Researcher: The surface this binder covers is an exposed strand edge and a neighbouring, largely hydrophobic helical patch on a GIY-YIG domain-containing protein from candidate-phyla bacteria.

The target is: MYYVYVLLSQKKKSLYIGYTTDLKKRLINHNSGKSRATKPFIPYKLIFYEAFLSPKDAKAREVYLKSGWGLRSLKKINRSISFR

The starting minibinder, 86 residues long, is: MEELISKLIEFFLSNPGVQLQKYLNDKYLILLVRISNPRIKKLAEKLKKKYPAIEISKKYVLVVLPRKKKKIFEDIFNEFVKEIEK

Co-folded model of the target and the binder:
Amino acid sequence: MYYVYVLLSQKKKSLYIGYTTDLKKRLINHNSGKSRATKPFIPYKLIFYEAFLSPKDAKAREVYLKSGWGLRSLKKINRSISFR
Amino acid sequence: MEELISKLIEFFLSNPGVQLQKYLNDKYLILLVRISNPRIKKLAEKLKKKYPAIEISKKYVLVVLPRKKKKIFEDIFNEFVKEIEK
Repeated sequence: MYYVYVLLSQKKKSLYIGYTTDLKKRLINHNSGKSRATKPFIPYKLIFYEAFLSPKDAKAREVYLKSGWGLRSLKKINRSISFR
Repeated sequence: MEELISKLIEFFLSNPGVQLQKYLNDKYLILLVRISNPRIKKLAEKLKKKYPAIEISKKYVLVVLPRKKKKIFEDIFNEFVKEIEK
């Protein structure tokens, strides 16, 4: 399985989107400070992911979610929960 | 809650390559599984006998459980992952 995942920084309250074949290992690496992109805003919580059989489909989805359109969709989903 | 679930289903169905979608917040664990073949539907029907929280629709399986039932949720998730990867 190939995963596209979304982390929510508990410090900055921002979203991080990533791609991995091993969610457990990747989340540990982010929260232990091993990733430059996420290190300043540790800790992170995993809030969403999608699993694919095709690595090409997963990578295309990662690109979409990092775009303005994909990111707005994720924020709408999270905001509908946060404001209740 | 229904608004969140509806948005998640719409998001899931808009991308036919997605086999599973998992969403987590402080209160709930939400799983969507695509019914991509008869083996997935059979597994869902089998699991529903043990876990009534499983909802089976034409195109997807939906599971909504409270955070306190994380163990059950992960067991269901792992069963679907194993079947999908066959």

How do they fit together?

Modeller: The binder's first strand pairs with the backbone of target I47, Y49 and A51. Its first helix covers the helical patch around target I77 and I81, while its third reaches target Y49 and M1. All structures and outcomes here come from computation, not measurement.

Researcher: In the first round, does binding get worse or better with V18R?

Modeller: Far worse, most likely. Binder V18 sits in the loop before the first strand, resting against target E50 and F52. With arginine, the binder cannot be placed reliably. A long, charged side chain may not fit where the compact valine does, even with a glutamate nearby.

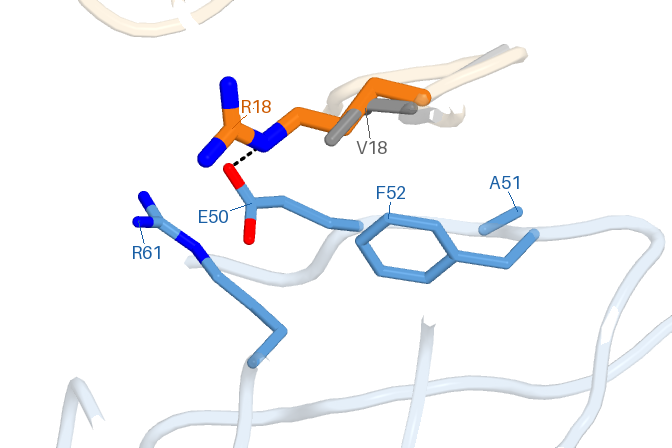
V18R near target E50, A51, F52 and R61, with the old side chain gray, the new one orange and target residues blue. Throughout, dashed lines are the polar contacts of just the one model drawn; some don't hold up in repeat predictions, and the text doesn't count them.

Researcher: Does L24T improve recognition of the target?

Modeller: No, predicted recognition is about the same. At this first-strand position, both leucine and threonine touch target I47 and form a backbone hydrogen bond with it. That bond needs no particular side chain, which may explain the tolerance. The working design keeps leucine.

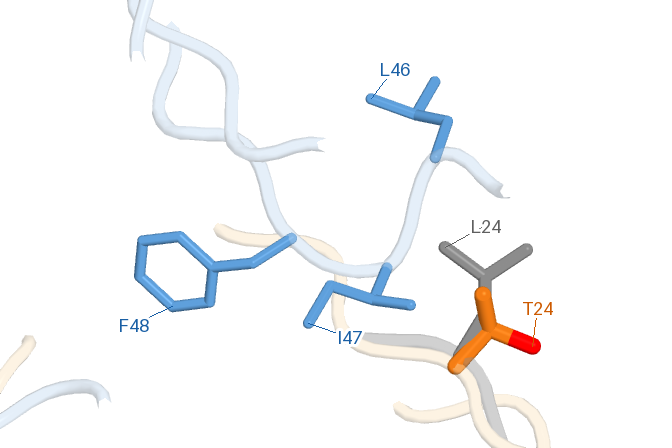
L24T beside target L46, I47 and F48.

Researcher: Can you tell me whether L8Y damages the interface?

Modeller: Yes, binding is predicted to suffer. Binder L8, on the first helix, lies against target I77, and the tyrosine variant has no dependable bound arrangement. A bulkier ring with a polar tip plausibly suits that aliphatic contact less well.

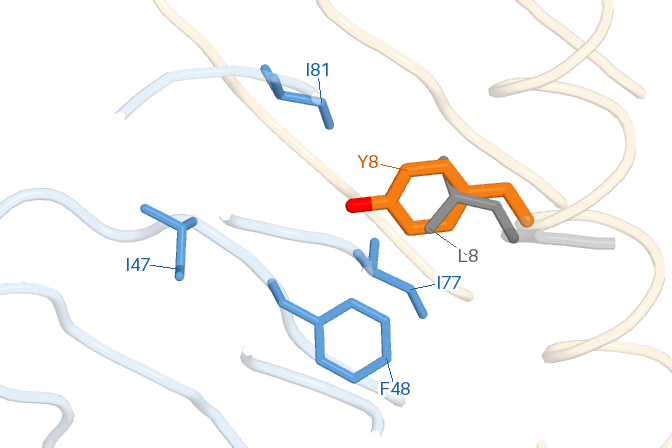
L8Y with target I47, F48, I77 and I81.

Researcher: What is the expected outcome of V18M?

Modeller: Greatly diminished binding is expected. Valine's fit against target E50 and F52 gives way to an uncertain placement of the binder. Methionine is uncharged and hydrophobic, so charge alone seems unlikely to explain this position's sensitivity.

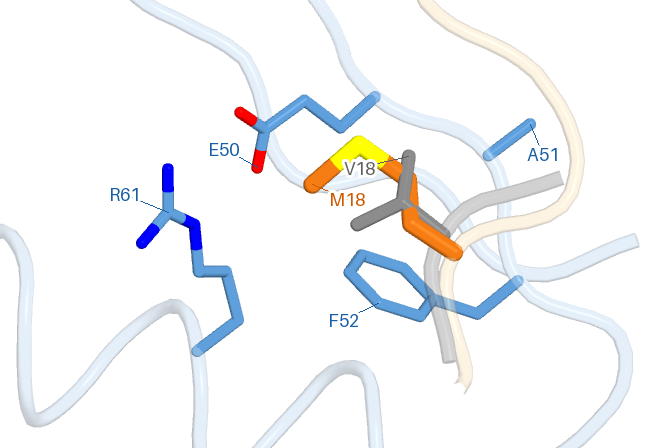
V18M next to target E50, A51, F52 and R61.

Researcher: Suppose I claim that Y23I binds better than the working design. Agree or disagree?

Modeller: Disagree; it is predicted to bind worse. Binder Y23, in the first strand, contacts target F48 and I77 and hydrogen-bonds to target N78. Isoleucine has neither the reach nor the polar group, though the modelled complex is too uncertain to show which matters.

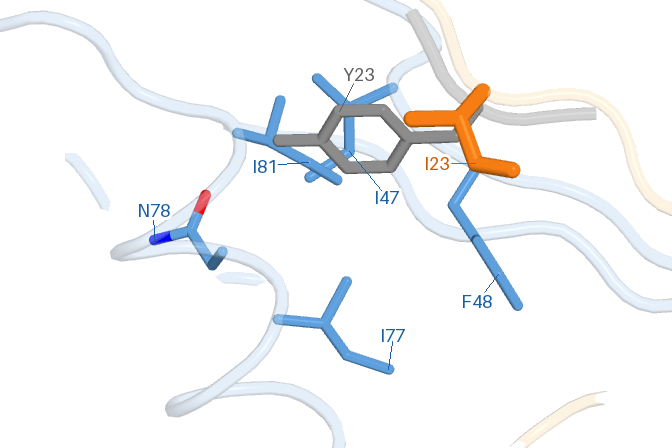
Y23I among target I47, F48, I77, N78 and I81.

Researcher: Is binding worse or better with V18H?

Modeller: Worse, by the prediction. Once more, replacing the valine beside target E50 and F52 leaves no trustworthy complex. Arginine, methionine and histidine differ chemically but are all larger than valine, which suggests limited room.

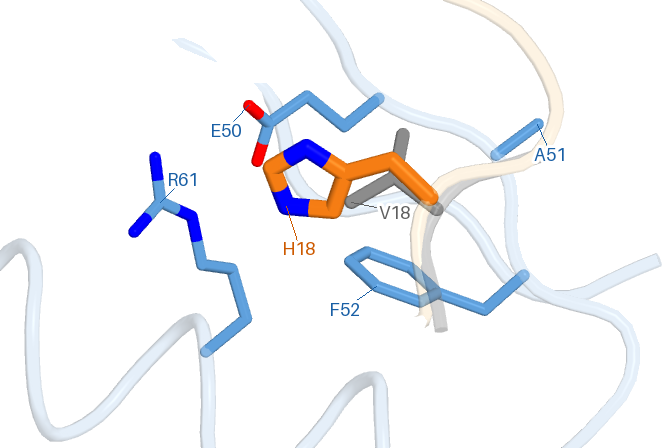
V18H alongside target E50, A51, F52 and R61.

Researcher: Does L24M confer better recognition?

Modeller: No, modelled recognition is essentially unaffected. Methionine keeps leucine's backbone bond and packing with target I47 and also reaches target L46, without evident benefit. The starting sequence remains the working design.

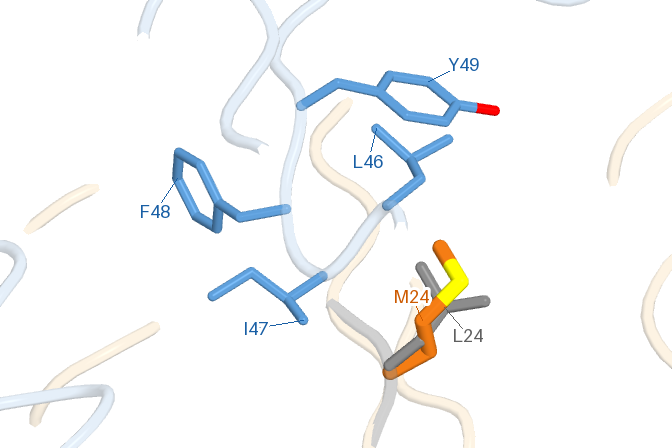
L24M with target L46, I47, F48 and Y49.

Researcher: Would G17R damage the interface?

Modeller: No, it is predicted to benefit binding. Binder G17, in the loop before the strand, only grazes target A51, F52 and D57. Arginine lies against F52 and forms a salt bridge with D57, so it probably helps by matching both an aromatic surface and a negative charge. Elsewhere, binder D26 gains a salt bridge with target K45. G17R enters the working design.

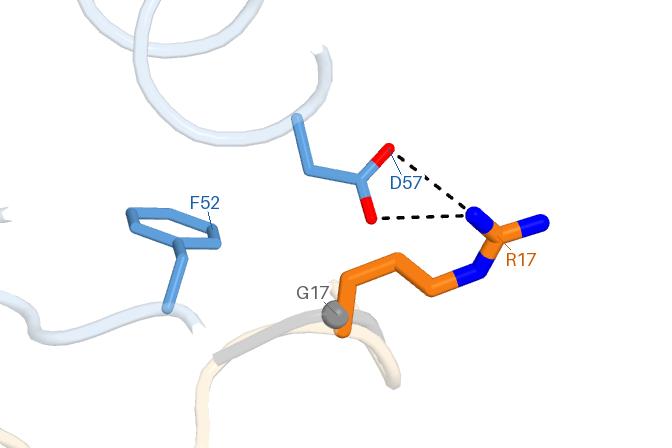
G17R beside target F52 and D57.

Researcher: What should we expect from K22L in the next round?

Modeller: Binding is expected to stay about level. Lysine and leucine at this strand position both rest on target Y49 and hydrogen-bond to its backbone, so the charge appears dispensable. The edit is not carried forward.

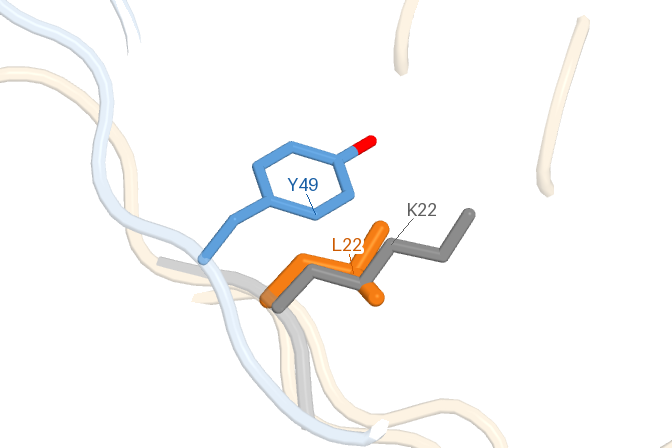
K22L next to target Y49.

Researcher: Claim: F11H/R17N is a better binder than the working design. Do you agree?

Modeller: I disagree; its computed binding is worse. Binder F11, on the first helix, nestles among target F48, R61, L65, S73, L74 and I77. Histidine keeps the packing with F48 and I77 and hydrogen-bonds to target E50 and R61. Binder N17 still touches target F52 and D57, but without the salt bridge. Reduced hydrophobic coverage, the lost charge pair or both could be responsible.

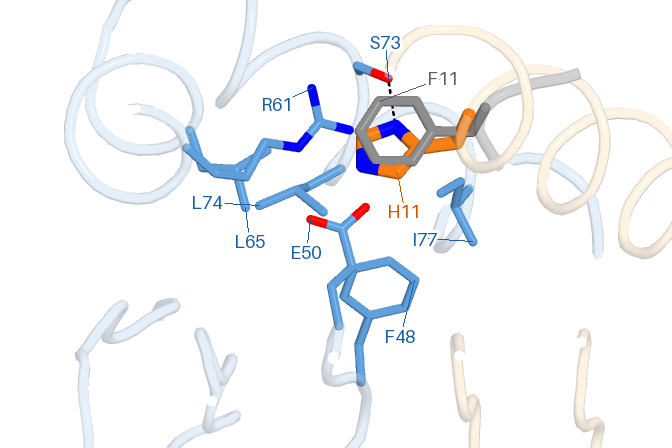
F11H among target F48, E50, R61, L65, S73, L74 and I77.

Researcher: With binder R17 in place, does Y23I make binding worse or better?

Modeller: Worse again, the prediction says. Here the tyrosine packs against target F48, while isoleucine touches target F48 and I81. Elsewhere, contacts come and go, with binder F11 losing target L74 and binder L4 gaining target S80. These exchanges don't clearly explain the decline.

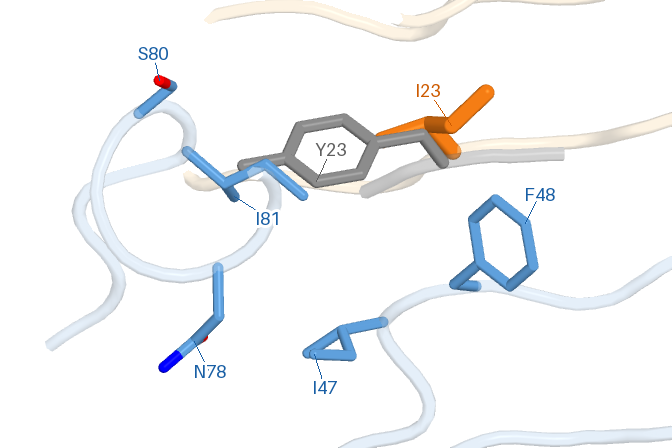
Y23I near target I47, F48, N78, S80 and I81.

Researcher: Does Y23S improve recognition?

Modeller: No, predicted recognition worsens sharply. Serine still touches target F48, but the binder shifts. Its L8 leaves target I77, its F11 loses target F48 and L65, and its R17 approaches the like-charged target K56. So small a side chain may fail to brace the binder against the helical patch.

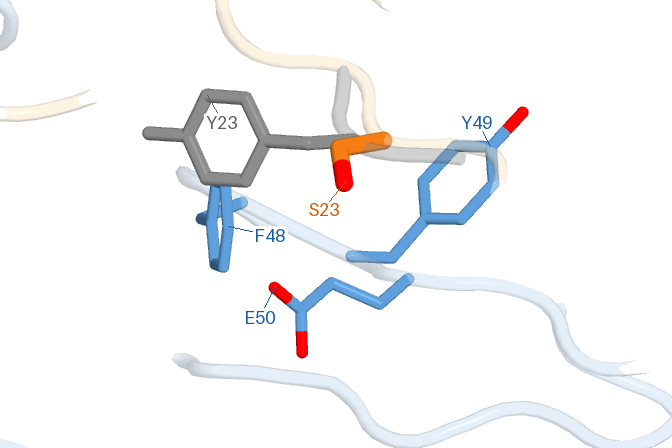
Y23S with target F48, Y49 and E50, the old binder overlaid on the new pose.

Researcher: Can you say whether N15D harms the interface?

Modeller: No harm is predicted; binding holds about level. Binder N15, in the loop after the first helix, only brushes target F52 and R61. Aspartate makes a salt bridge with R61, but the cost of stripping water from the charges may offset it. Asparagine stays.

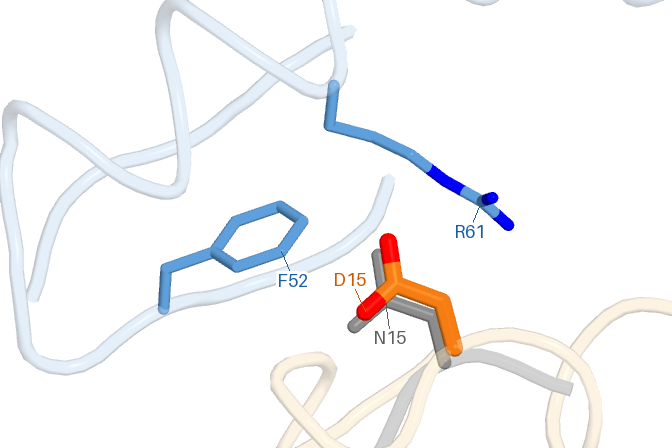
N15D beside target F52 and R61.

Researcher: What is the expected binding outcome of K22G?

Modeller: Improved binding is expected. Glycine gives up lysine's packing on target Y49 but keeps the backbone bond. Binder L24 now reaches Y49, binder F77 meets target Y3, and binder V81 meets target M1, although binder F11 loses target L74. Glycine usually suits strands poorly, but here removing the side chain may let its neighbours settle closer. K22G joins G17R in the working design.

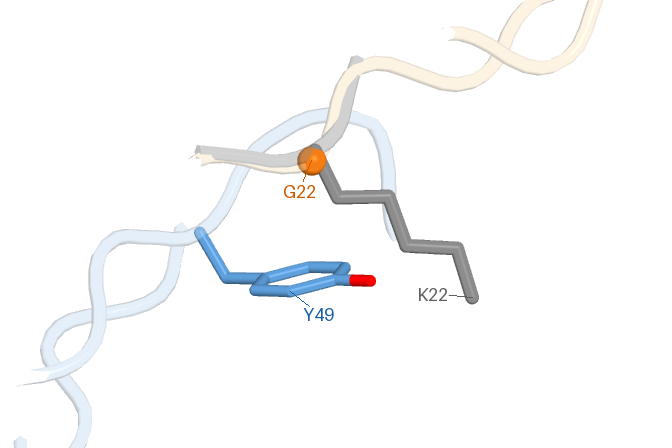
K22G alongside target Y49.

Researcher: Say that N25D binds better than this working design. Agree or disagree?

Modeller: Disagree; they are predicted to be about equal. Binder N25, just past the strand, rests on target I81, whereas aspartate only skims target S80. Binder L4 picks up target I77. The loop contact seems to matter little, and the edit is left out.

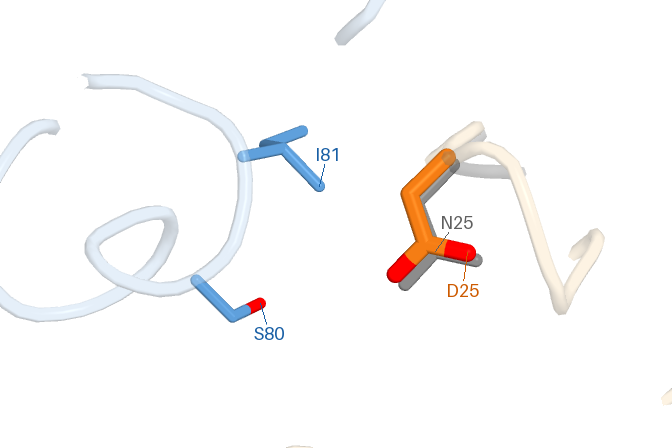
N25D near target S80 and I81.

Researcher: Now that the binder has G22, is N15D worse or better?

Modeller: Most likely neither. The salt bridge with target R61 again replaces a glancing contact, while binder Q21 gains a hydrogen bond to target E50 and binder Y23 loses target I77. In both backgrounds this charge pair brings no clear predicted gain, so the working design is unchanged.

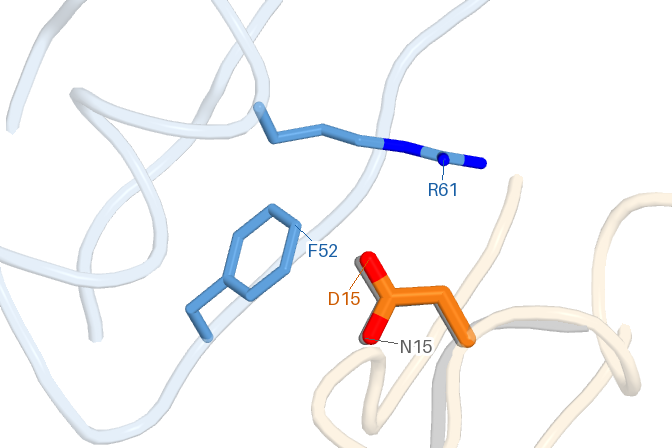
N15D with target F52 and R61.

Researcher: Does L4K/G22Q confer improved recognition?

Modeller: No, modelled recognition worsens. On the first helix, binder L4 packs against target I81, whereas lysine hardly reaches target S80 and I81. Binder Q22 adds packing and a hydrogen bond with target Y49, but binder L24 loses that residue and binder R17 loses its salt bridge to target D57. Weaker hydrophobic contact or renewed crowding could be the cause; this round cannot separate them.

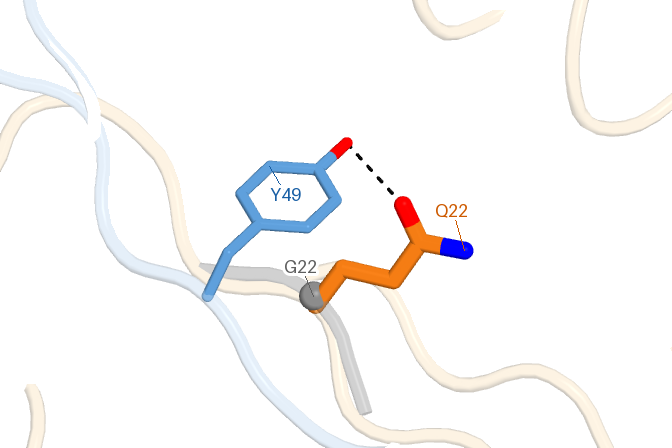
G22Q next to target Y49.

Researcher: Would you be able to tell me whether Y23Q/F77H damages the interface?

Modeller: It doesn't; binding is predicted to benefit. Binder Y23 packs against target F48, I77 and I81. Glutamine keeps F48 and I81 and hydrogen-bonds to target N78 and the backbone of target I77. On the third helix, binder H77 retains phenylalanine's packing with target Y3 and Y49 and hydrogen-bonds to both. Adding polar bonds while keeping most of the packing may outweigh losses such as the salt bridge from binder D26 to target K45. Neither edit can be credited alone, and both are kept.

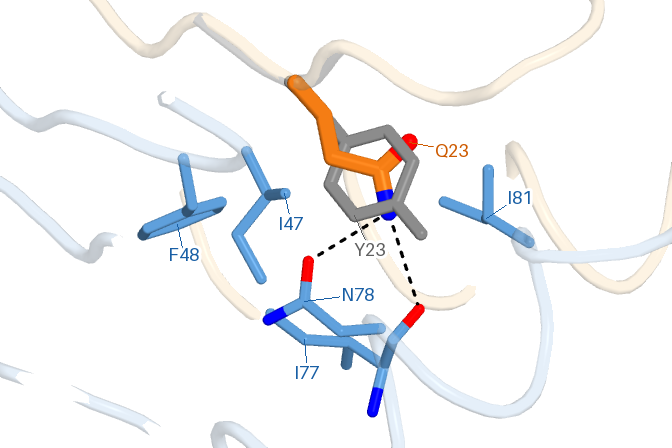
Y23Q among target I47, F48, I77, N78 and I81.

Researcher: Which design ranks highest overall?

Modeller: The one carrying G17R/K22G/Y23Q/F77H, which has a confidently modelled interface and is predicted to bind far better than the start.

Its sequence is: MEELISKLIEFFLSNPRVQLQGQLNDKYLILLVRISNPRIKKLAEKLKKKYPAIEISKKYVLVVLPRKKKKIFEDIHNEFVKEIEK

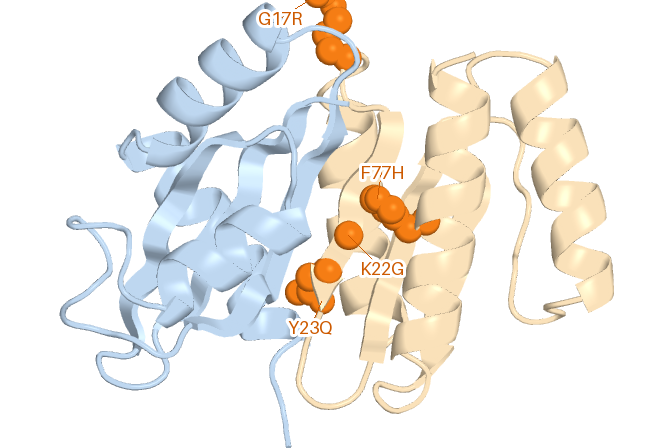
The whole final complex, with the target pale blue, the binder pale orange and side chains that differ from the start as orange spheres.

Researcher: So what does this target want from a binder?

Modeller: The predictions favor a strand, binder positions 19 to 24, paired with the backbone of target I47, Y49 and A51. Beside it, hydrophobic binder L4, L8 and F11 cover the patch around target F48, I77 and I81, while the third helix meets target M1 and L53.

Within that frame they favor arginine at binder position 17 for target F52 and D57, compact valine at 18, and glycine at 22, apparently to leave room around target Y49. Glutamine at binder position 23 and histidine at 77, assessed only together, supply both packing and hydrogen bonds. Binder positions 15, 24 and 25 tolerate the edits tried, without clear gain.

They disfavor larger residues at binder position 18, tyrosine at 8, and isoleucine or serine at 23. Polar replacements at 4 and 11 also look risky, though that evidence comes only from paired edits.